The target was a redoxin domain-containing protein from Chromatiales.

Target sequence: MTSIFPMLLTGIALSSSAAAPGAASRVVLEDQFGREAVVLPVPAGPVVVLYSDRKGVREAGEWLSALETGVCVLIEVAQLAEVPAIARPFVRRSFRNSSAVLLDWRGRLAERLGFEPGRANLYLFDRAGRLSRHYHAGLGGTALHEFVADLRAHCNVAI

Starting minibinder sequence: MEDFEGLTPEDWEEIEELIDDFEESVEDLSPRERFKKALGLLDEIIEFVFERARRRRRRRRRR

All structures and binding outcomes here were predicted by computer, and none was measured.

## Step 1: I46L

Of the starting design and its I46L variant, the starting design was predicted to bind better, and it remained the working design. Ile46, in the binder's second helix, had rested against target Arg54, Val83 and Pro84. With leucine, the binder could not be placed reliably. The two side chains are equally large and greasy, so the site probably cared about where the chain branched.

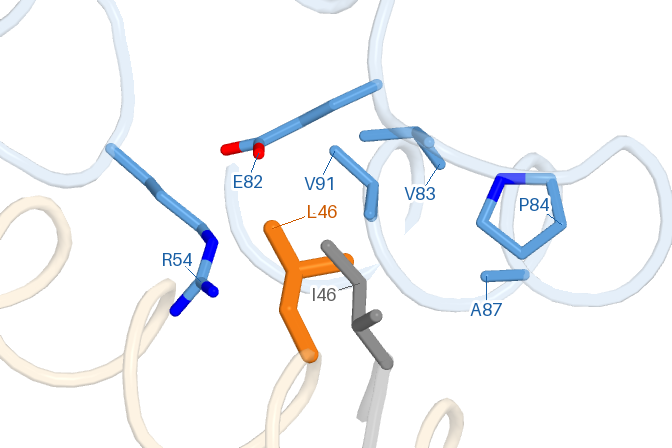
I46L beside target Arg54, Val83 and Pro84, with the old side chain in gray, the new one in orange and target residues in blue. Here and below, any dashes link polar atoms that lie close in one sampled model; the text counts only contacts that most of the models share.

## Step 2: R34Q, D43A, V49M

Against the working design, R34Q, D43A and V49M left predicted binding about the same, and were not kept. All lay in the second helix. Gln34 still leaned on target Asn97 and Ser98, but lacked the arginine's hydrogen bond to the Asn97 backbone. Ala43 gave up a salt bridge to target Arg54, while Met49 settled against target Pro84 and Ala87, which valine had only grazed. Either the lost polar links mattered little or the added packing offset them.

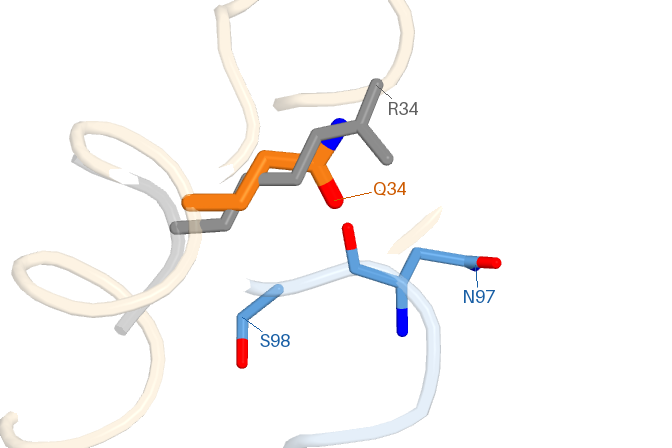
R34Q with target Asn97 and Ser98.

## Step 3: E17A

With E17A, predicted affinity was neither raised nor lowered to any clear degree, and the mutation was dropped. Neither glutamate nor alanine at this first-helix position touched the target consistently, which probably explained the indifference.

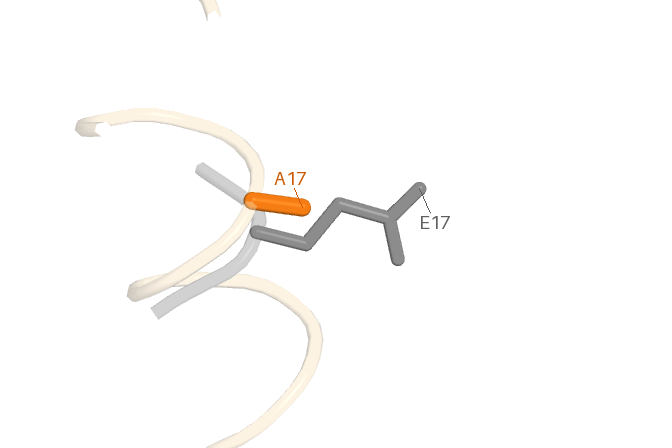
E17A, with no target residue near enough to draw.

## Step 4: G6S, R32N, I45R

In the G6S, R32N, I45R variant, predicted recognition of the target was far poorer, and the working design stood. No dependable binding arrangement emerged. Binder Gly6, in the opening loop, had made no lasting contact. In the second helix, Arg32 had lain against target Leu64 and formed a salt bridge with Glu76, and Ile45 had covered target Phe90 and Val91. Asparagine lacks arginine's reach and charge, and arginine suits a nonpolar patch poorly, so either change could have been responsible.

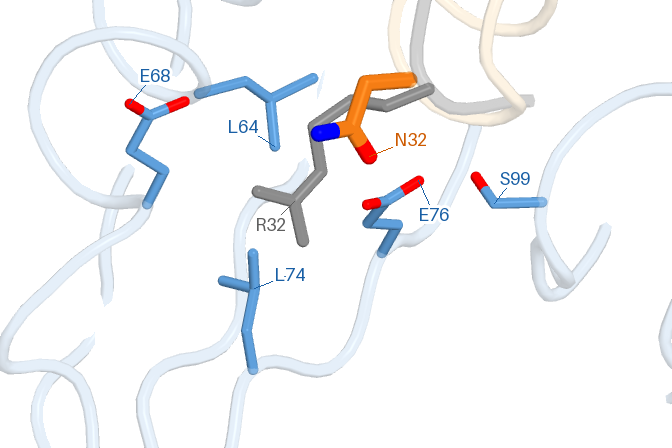
R32N near target Leu64 and Glu76, with the variant laid onto the earlier design's pose.

## Step 5: R32D, L42D, F50K

Between the working design and the R32D, L42D, F50K variant, the working design was by far the better predicted binder and was retained. The variant's placement was uncertain. Asp32 put an acid where arginine had paired with target Glu76. The other mutations charged two hydrophobic positions in the second helix: Leu42 had nestled among target Arg54, Leu80 and Val91, and Phe50 had met target Pro84. Repulsion and the cost of burying charge were both plausible causes.

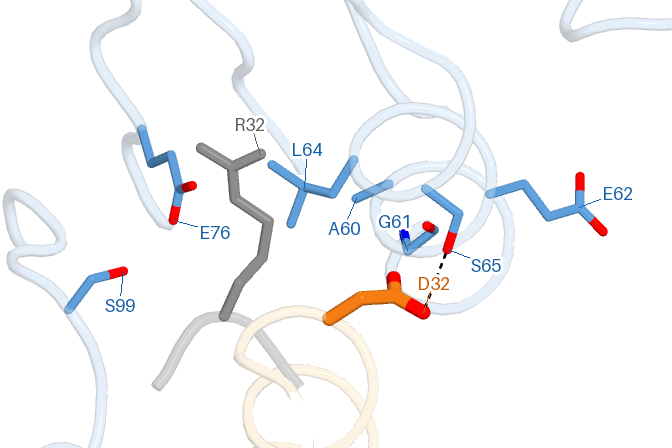
R32D with target Leu64, Glu76 and nearby residues.

## Step 6: F4N, E23V, K36L

Together, F4N, E23V and K36L were predicted to make a better binder, which became the working design. Lys36, in the binder's second helix, had rested only on target Gly61, whereas leucine spread across Val57, Ala60, Gly61 and Leu64. In the opening loop, Asn4 retained little of the phenylalanine's contact with target Ile86, and in the first helix Val23 surrendered a salt bridge to target Arg93. Binder Ile19 also reached target Ser94. Matching leucine to a nonpolar helical surface seemed the likeliest benefit, though it was never tested alone.

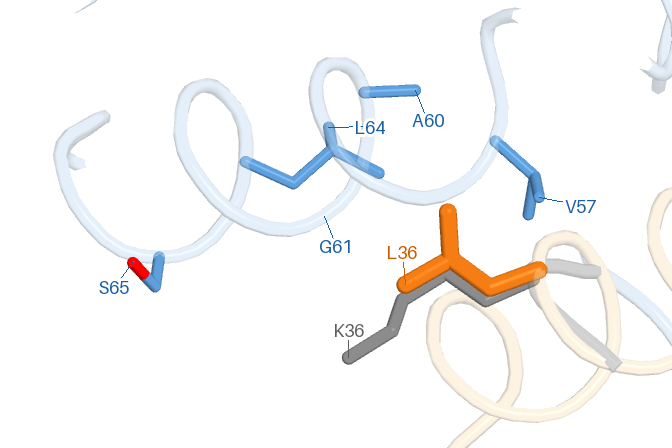
K36L against target Val57, Ala60, Gly61 and Leu64.

## Step 7: I15V

Relative to the working design, I15V lowered predicted affinity and was set aside. Both residues touched target Phe90 from the first helix, so no contact disappeared outright. Valine is a carbon smaller and may have covered the aromatic ring less fully.

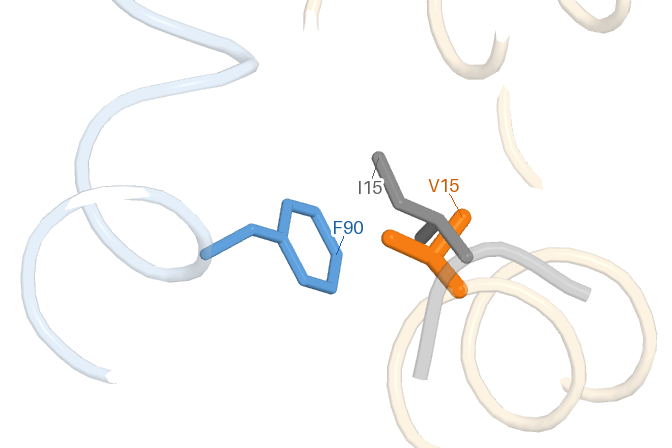
I15V next to target Phe90.

## Step 8: E16A

In the E16A variant, modelled recognition of the target was better, and the mutation was carried forward. In the working design, first-helix Glu16 had touched target Phe90 and formed a salt bridge with Arg93. Alanine simply rested against Arg93. Binder Val23 and Val49 gained contact with target Arg96 and Phe90, respectively, while binder Phe22 left Ser94. The salt bridge may not have repaid the cost of stripping water from the acid, and alanine also favors helices.

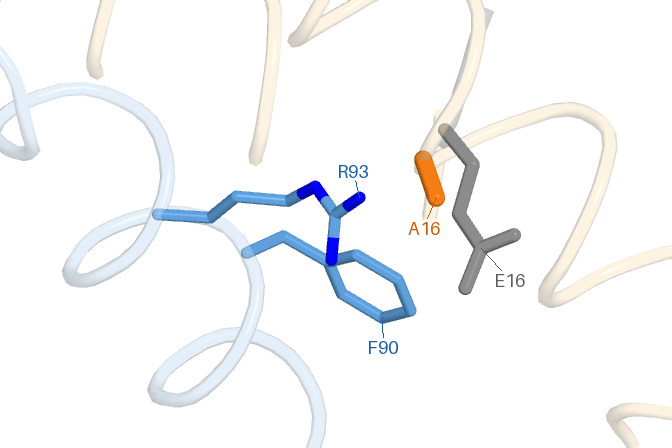
E16A with target Phe90 and Arg93.

## Step 9: A16D

Of the working design and the A16D variant, the working design was expected to bind better, so alanine stayed. Aspartate restored a salt bridge to target Arg93, while binder Val23 lost touch with target Ser94. Both acids had now fared worse than alanine despite pairing with the arginine, suggesting that a small, neutral helix former suited this position better than a charge.

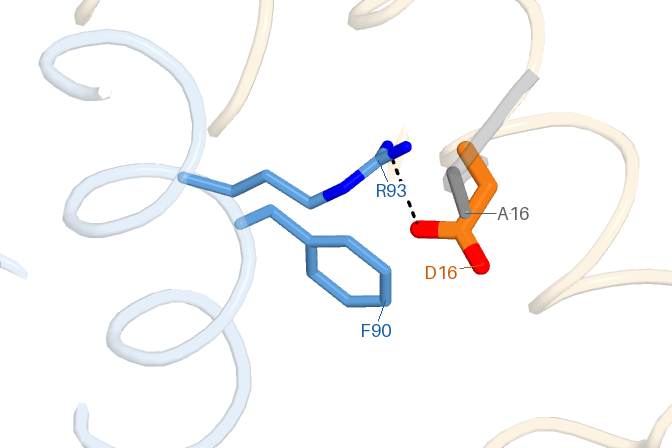
A16D with target Phe90 and Arg93.

## Step 10: D20W

Against the working design, D20W was predicted to give a far poorer binder and was discarded. Asp20, one helical turn beyond binder position 16, had formed salt bridges with target Arg93 and Arg96. With tryptophan, no trustworthy complex was obtained. This acid may have been the important partner for those arginines, although the bulky ring could also have crowded them.

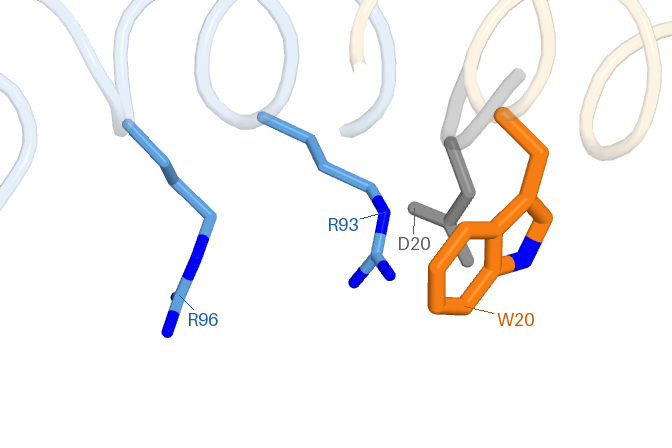
D20W beside target Arg93 and Arg96.

## Step 11: R32W, F35M, I46L

With R32W, F35M and I46L, predicted affinity fell steeply, and none was kept. The binder shifted on the target. Trp32 exchanged the Glu76 salt bridge for a hydrogen bond and lay across target Ser52, Val57, Ala60, Val77 and Ala78. Binder Phe35 had spanned target Leu64, Glu76, Phe95 and Val101, but methionine reached only Phe95 and Val91. Leu46 made no lasting contact where isoleucine had met target Val83 and Pro84. The tryptophan's new contacts apparently could not compensate for a disturbed fit along the second helix.

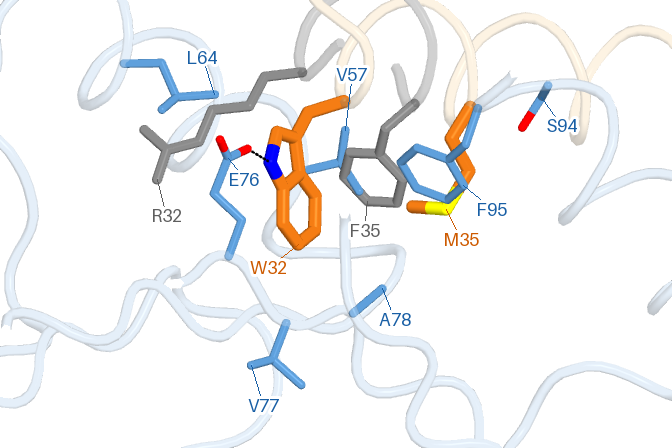
R32W and F35M near target Val57, Leu64, Glu76 and Phe95, with the old binder laid onto the new pose.

## Step 12: W12L, R32K, I46L

In the W12L, R32K, I46L variant, predicted recognition was poorer, and the working design was unchanged. In the first helix, Leu12 touched target Ile86 and Phe90, where tryptophan had touched Pro89 and Phe90. Lys32 stayed on target Leu64 without bridging to Glu76, and Leu46 met target Arg54 and Val83 but missed Pro84. Binder Asp20 also lost its link to target Arg96. I46L was a reasonable suspect, having done harm by itself in step 1.

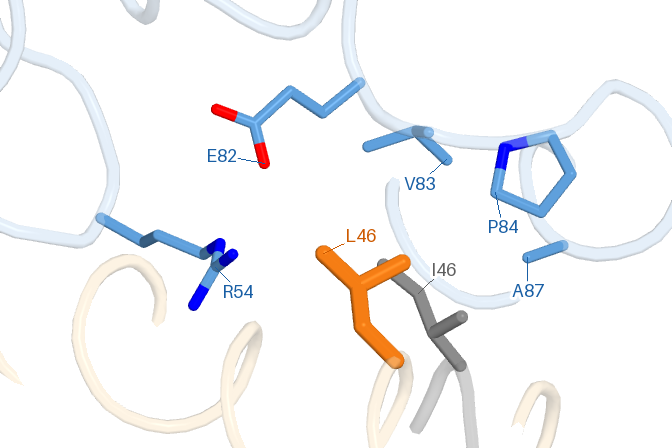
I46L with target Arg54, Val83 and Pro84.

## Step 13: W12F, I19V, D43G

Neither the working design nor the W12F, I19V, D43G variant was clearly the better predicted binder, so the mutations were dropped. Phe12 kept target Phe90 but lost Pro89. Val19, also in the first helix, preserved the isoleucine's contacts with target Arg93 and Ser94 and added Phe90. Gly43 abandoned the salt bridge to target Arg54. As in step 2, that bridge seemed dispensable, at least alongside other changes.

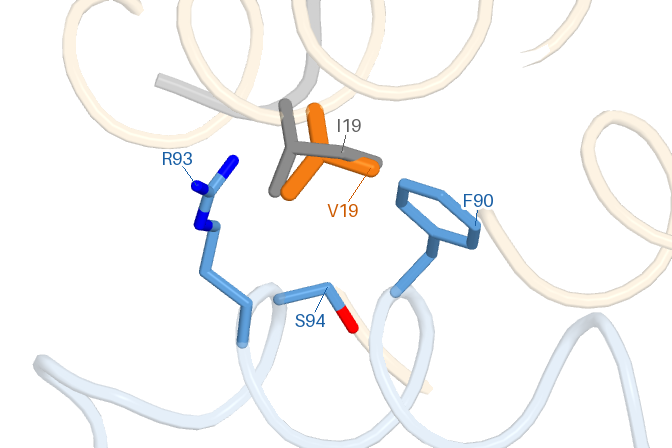
I19V with target Phe90, Arg93 and Ser94.

## Step 14: A38T, L39K

A38T and L39K were predicted to leave a much poorer binder than the working design, and were rejected. The variant could not be positioned with confidence. In the second helix, Ala38 had sat against target Ser94 and Phe95, and Leu39 against target Ser52, Asp53, Arg54 and Val57. Threonine may have been too large and a weaker helix former, while lysine may have buried a positive charge near Arg54. Their effects could not be separated.

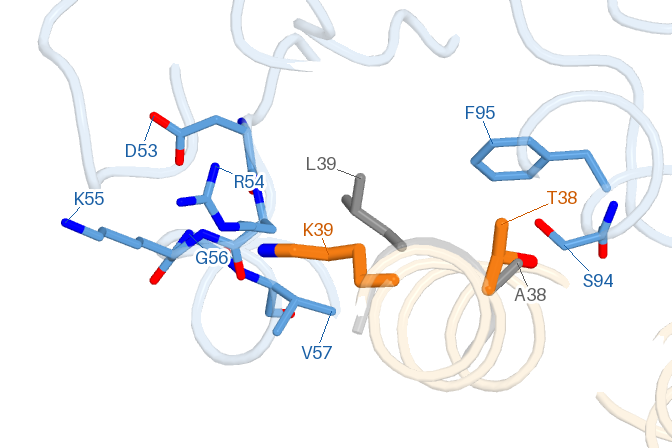
L39K and A38T near target Arg54, Val57, Ser94 and Phe95, with the variant laid onto the earlier design's pose.

## Step 15: W12L, R34A

Relative to the working design, W12L with R34A raised predicted affinity, and both were adopted. Leu12 again traded target Pro89 for Ile86 while keeping Phe90. Ala34 stayed against target Asn97 and Ser98 without the arginine's hydrogen bond. Binder Val23 gained a backbone hydrogen bond to Asn97 and contact with Arg93, and binder Phe22 returned to Ser94, although Asp20 lost its bridge to target Arg96. Removing the long arginine may have let the first helix settle closer, but neither mutation was tried alone. The result also suggested that W12L had not caused the decline in step 12.

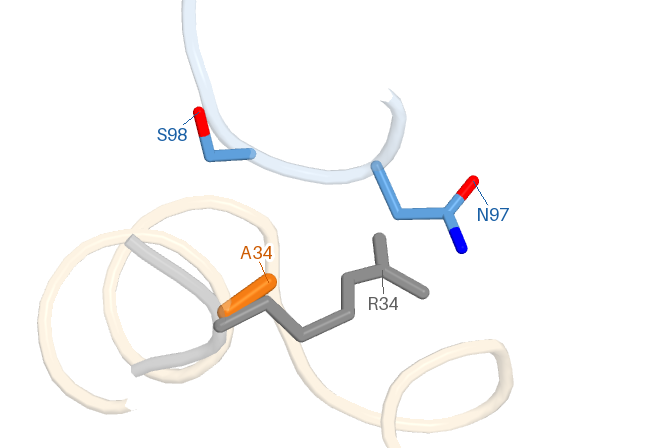
R34A with target Asn97 and Ser98.

## Step 16: V26I

In the V26I variant, predicted recognition of the target was essentially intact, and valine was retained. From the first helix, valine had only brushed target Asn97, and isoleucine brushed Ser94 as well, while binder Val23 lost its packing against Arg93. The position was probably too peripheral for an extra carbon to matter.

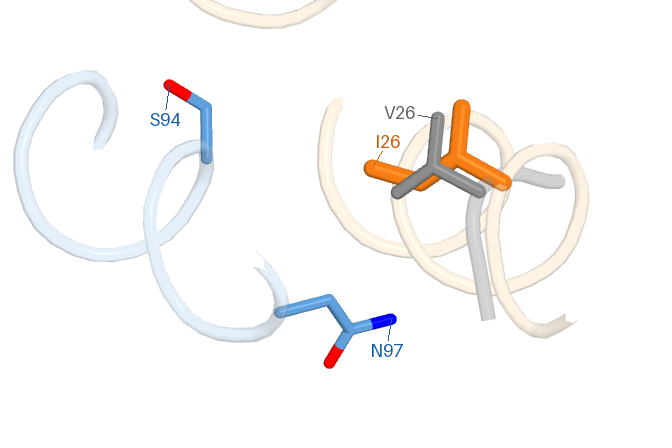
V26I near target Ser94 and Asn97.

## The final design

The best design came from step 15 and carried F4N, W12L, E16A, E23V, R34A and K36L. It was predicted to bind far better than the start, with a confidently modelled interface.

Final sequence: MEDNEGLTPEDLEEIAELIDDFVESVEDLSPREAFLKALGLLDEIIEFVFERARRRRRRRRRR

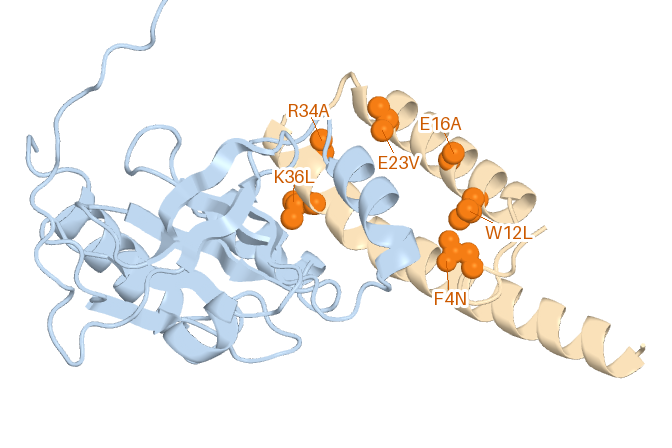
The whole final complex, with the target in pale blue, the binder in pale orange and side chains that differ from the start as orange spheres.

## What the target wants

The predictions favored a largely nonpolar face on the binder's second helix. It placed Phe35 against target Leu64, Phe95 and Val101, Leu36 across the Val57 to Leu64 patch, a small Ala38 against Phe95, and Leu39 against Val57. Further along, Leu42, Ile45 and Ile46 covered target Arg54, Leu80, Val83 and Val91. At the helix's near end, Pro31 made a backbone hydrogen bond with target Ser99, and Ala34 sufficed beside Asn97 and Ser98.

On the first helix, the predictions favored aliphatic side chains at 12, 15 and 19 around target Phe90, alanine at 16, and aspartate at 20 to pair with Arg93. Binder positions 17, 26 and 43 appeared tolerant of the changes tried.

Single mutations argued against leucine at 46, valine at 15, an acid at 16 and tryptophan at 20. Combined mutations argued, less directly, against charges at 39, 42, 45 and 50 and against replacing Arg32, even though its salt bridge to target Glu76 was not seen in the final model. Overall, predicted binding favored well-fitted nonpolar side chains over additional salt bridges.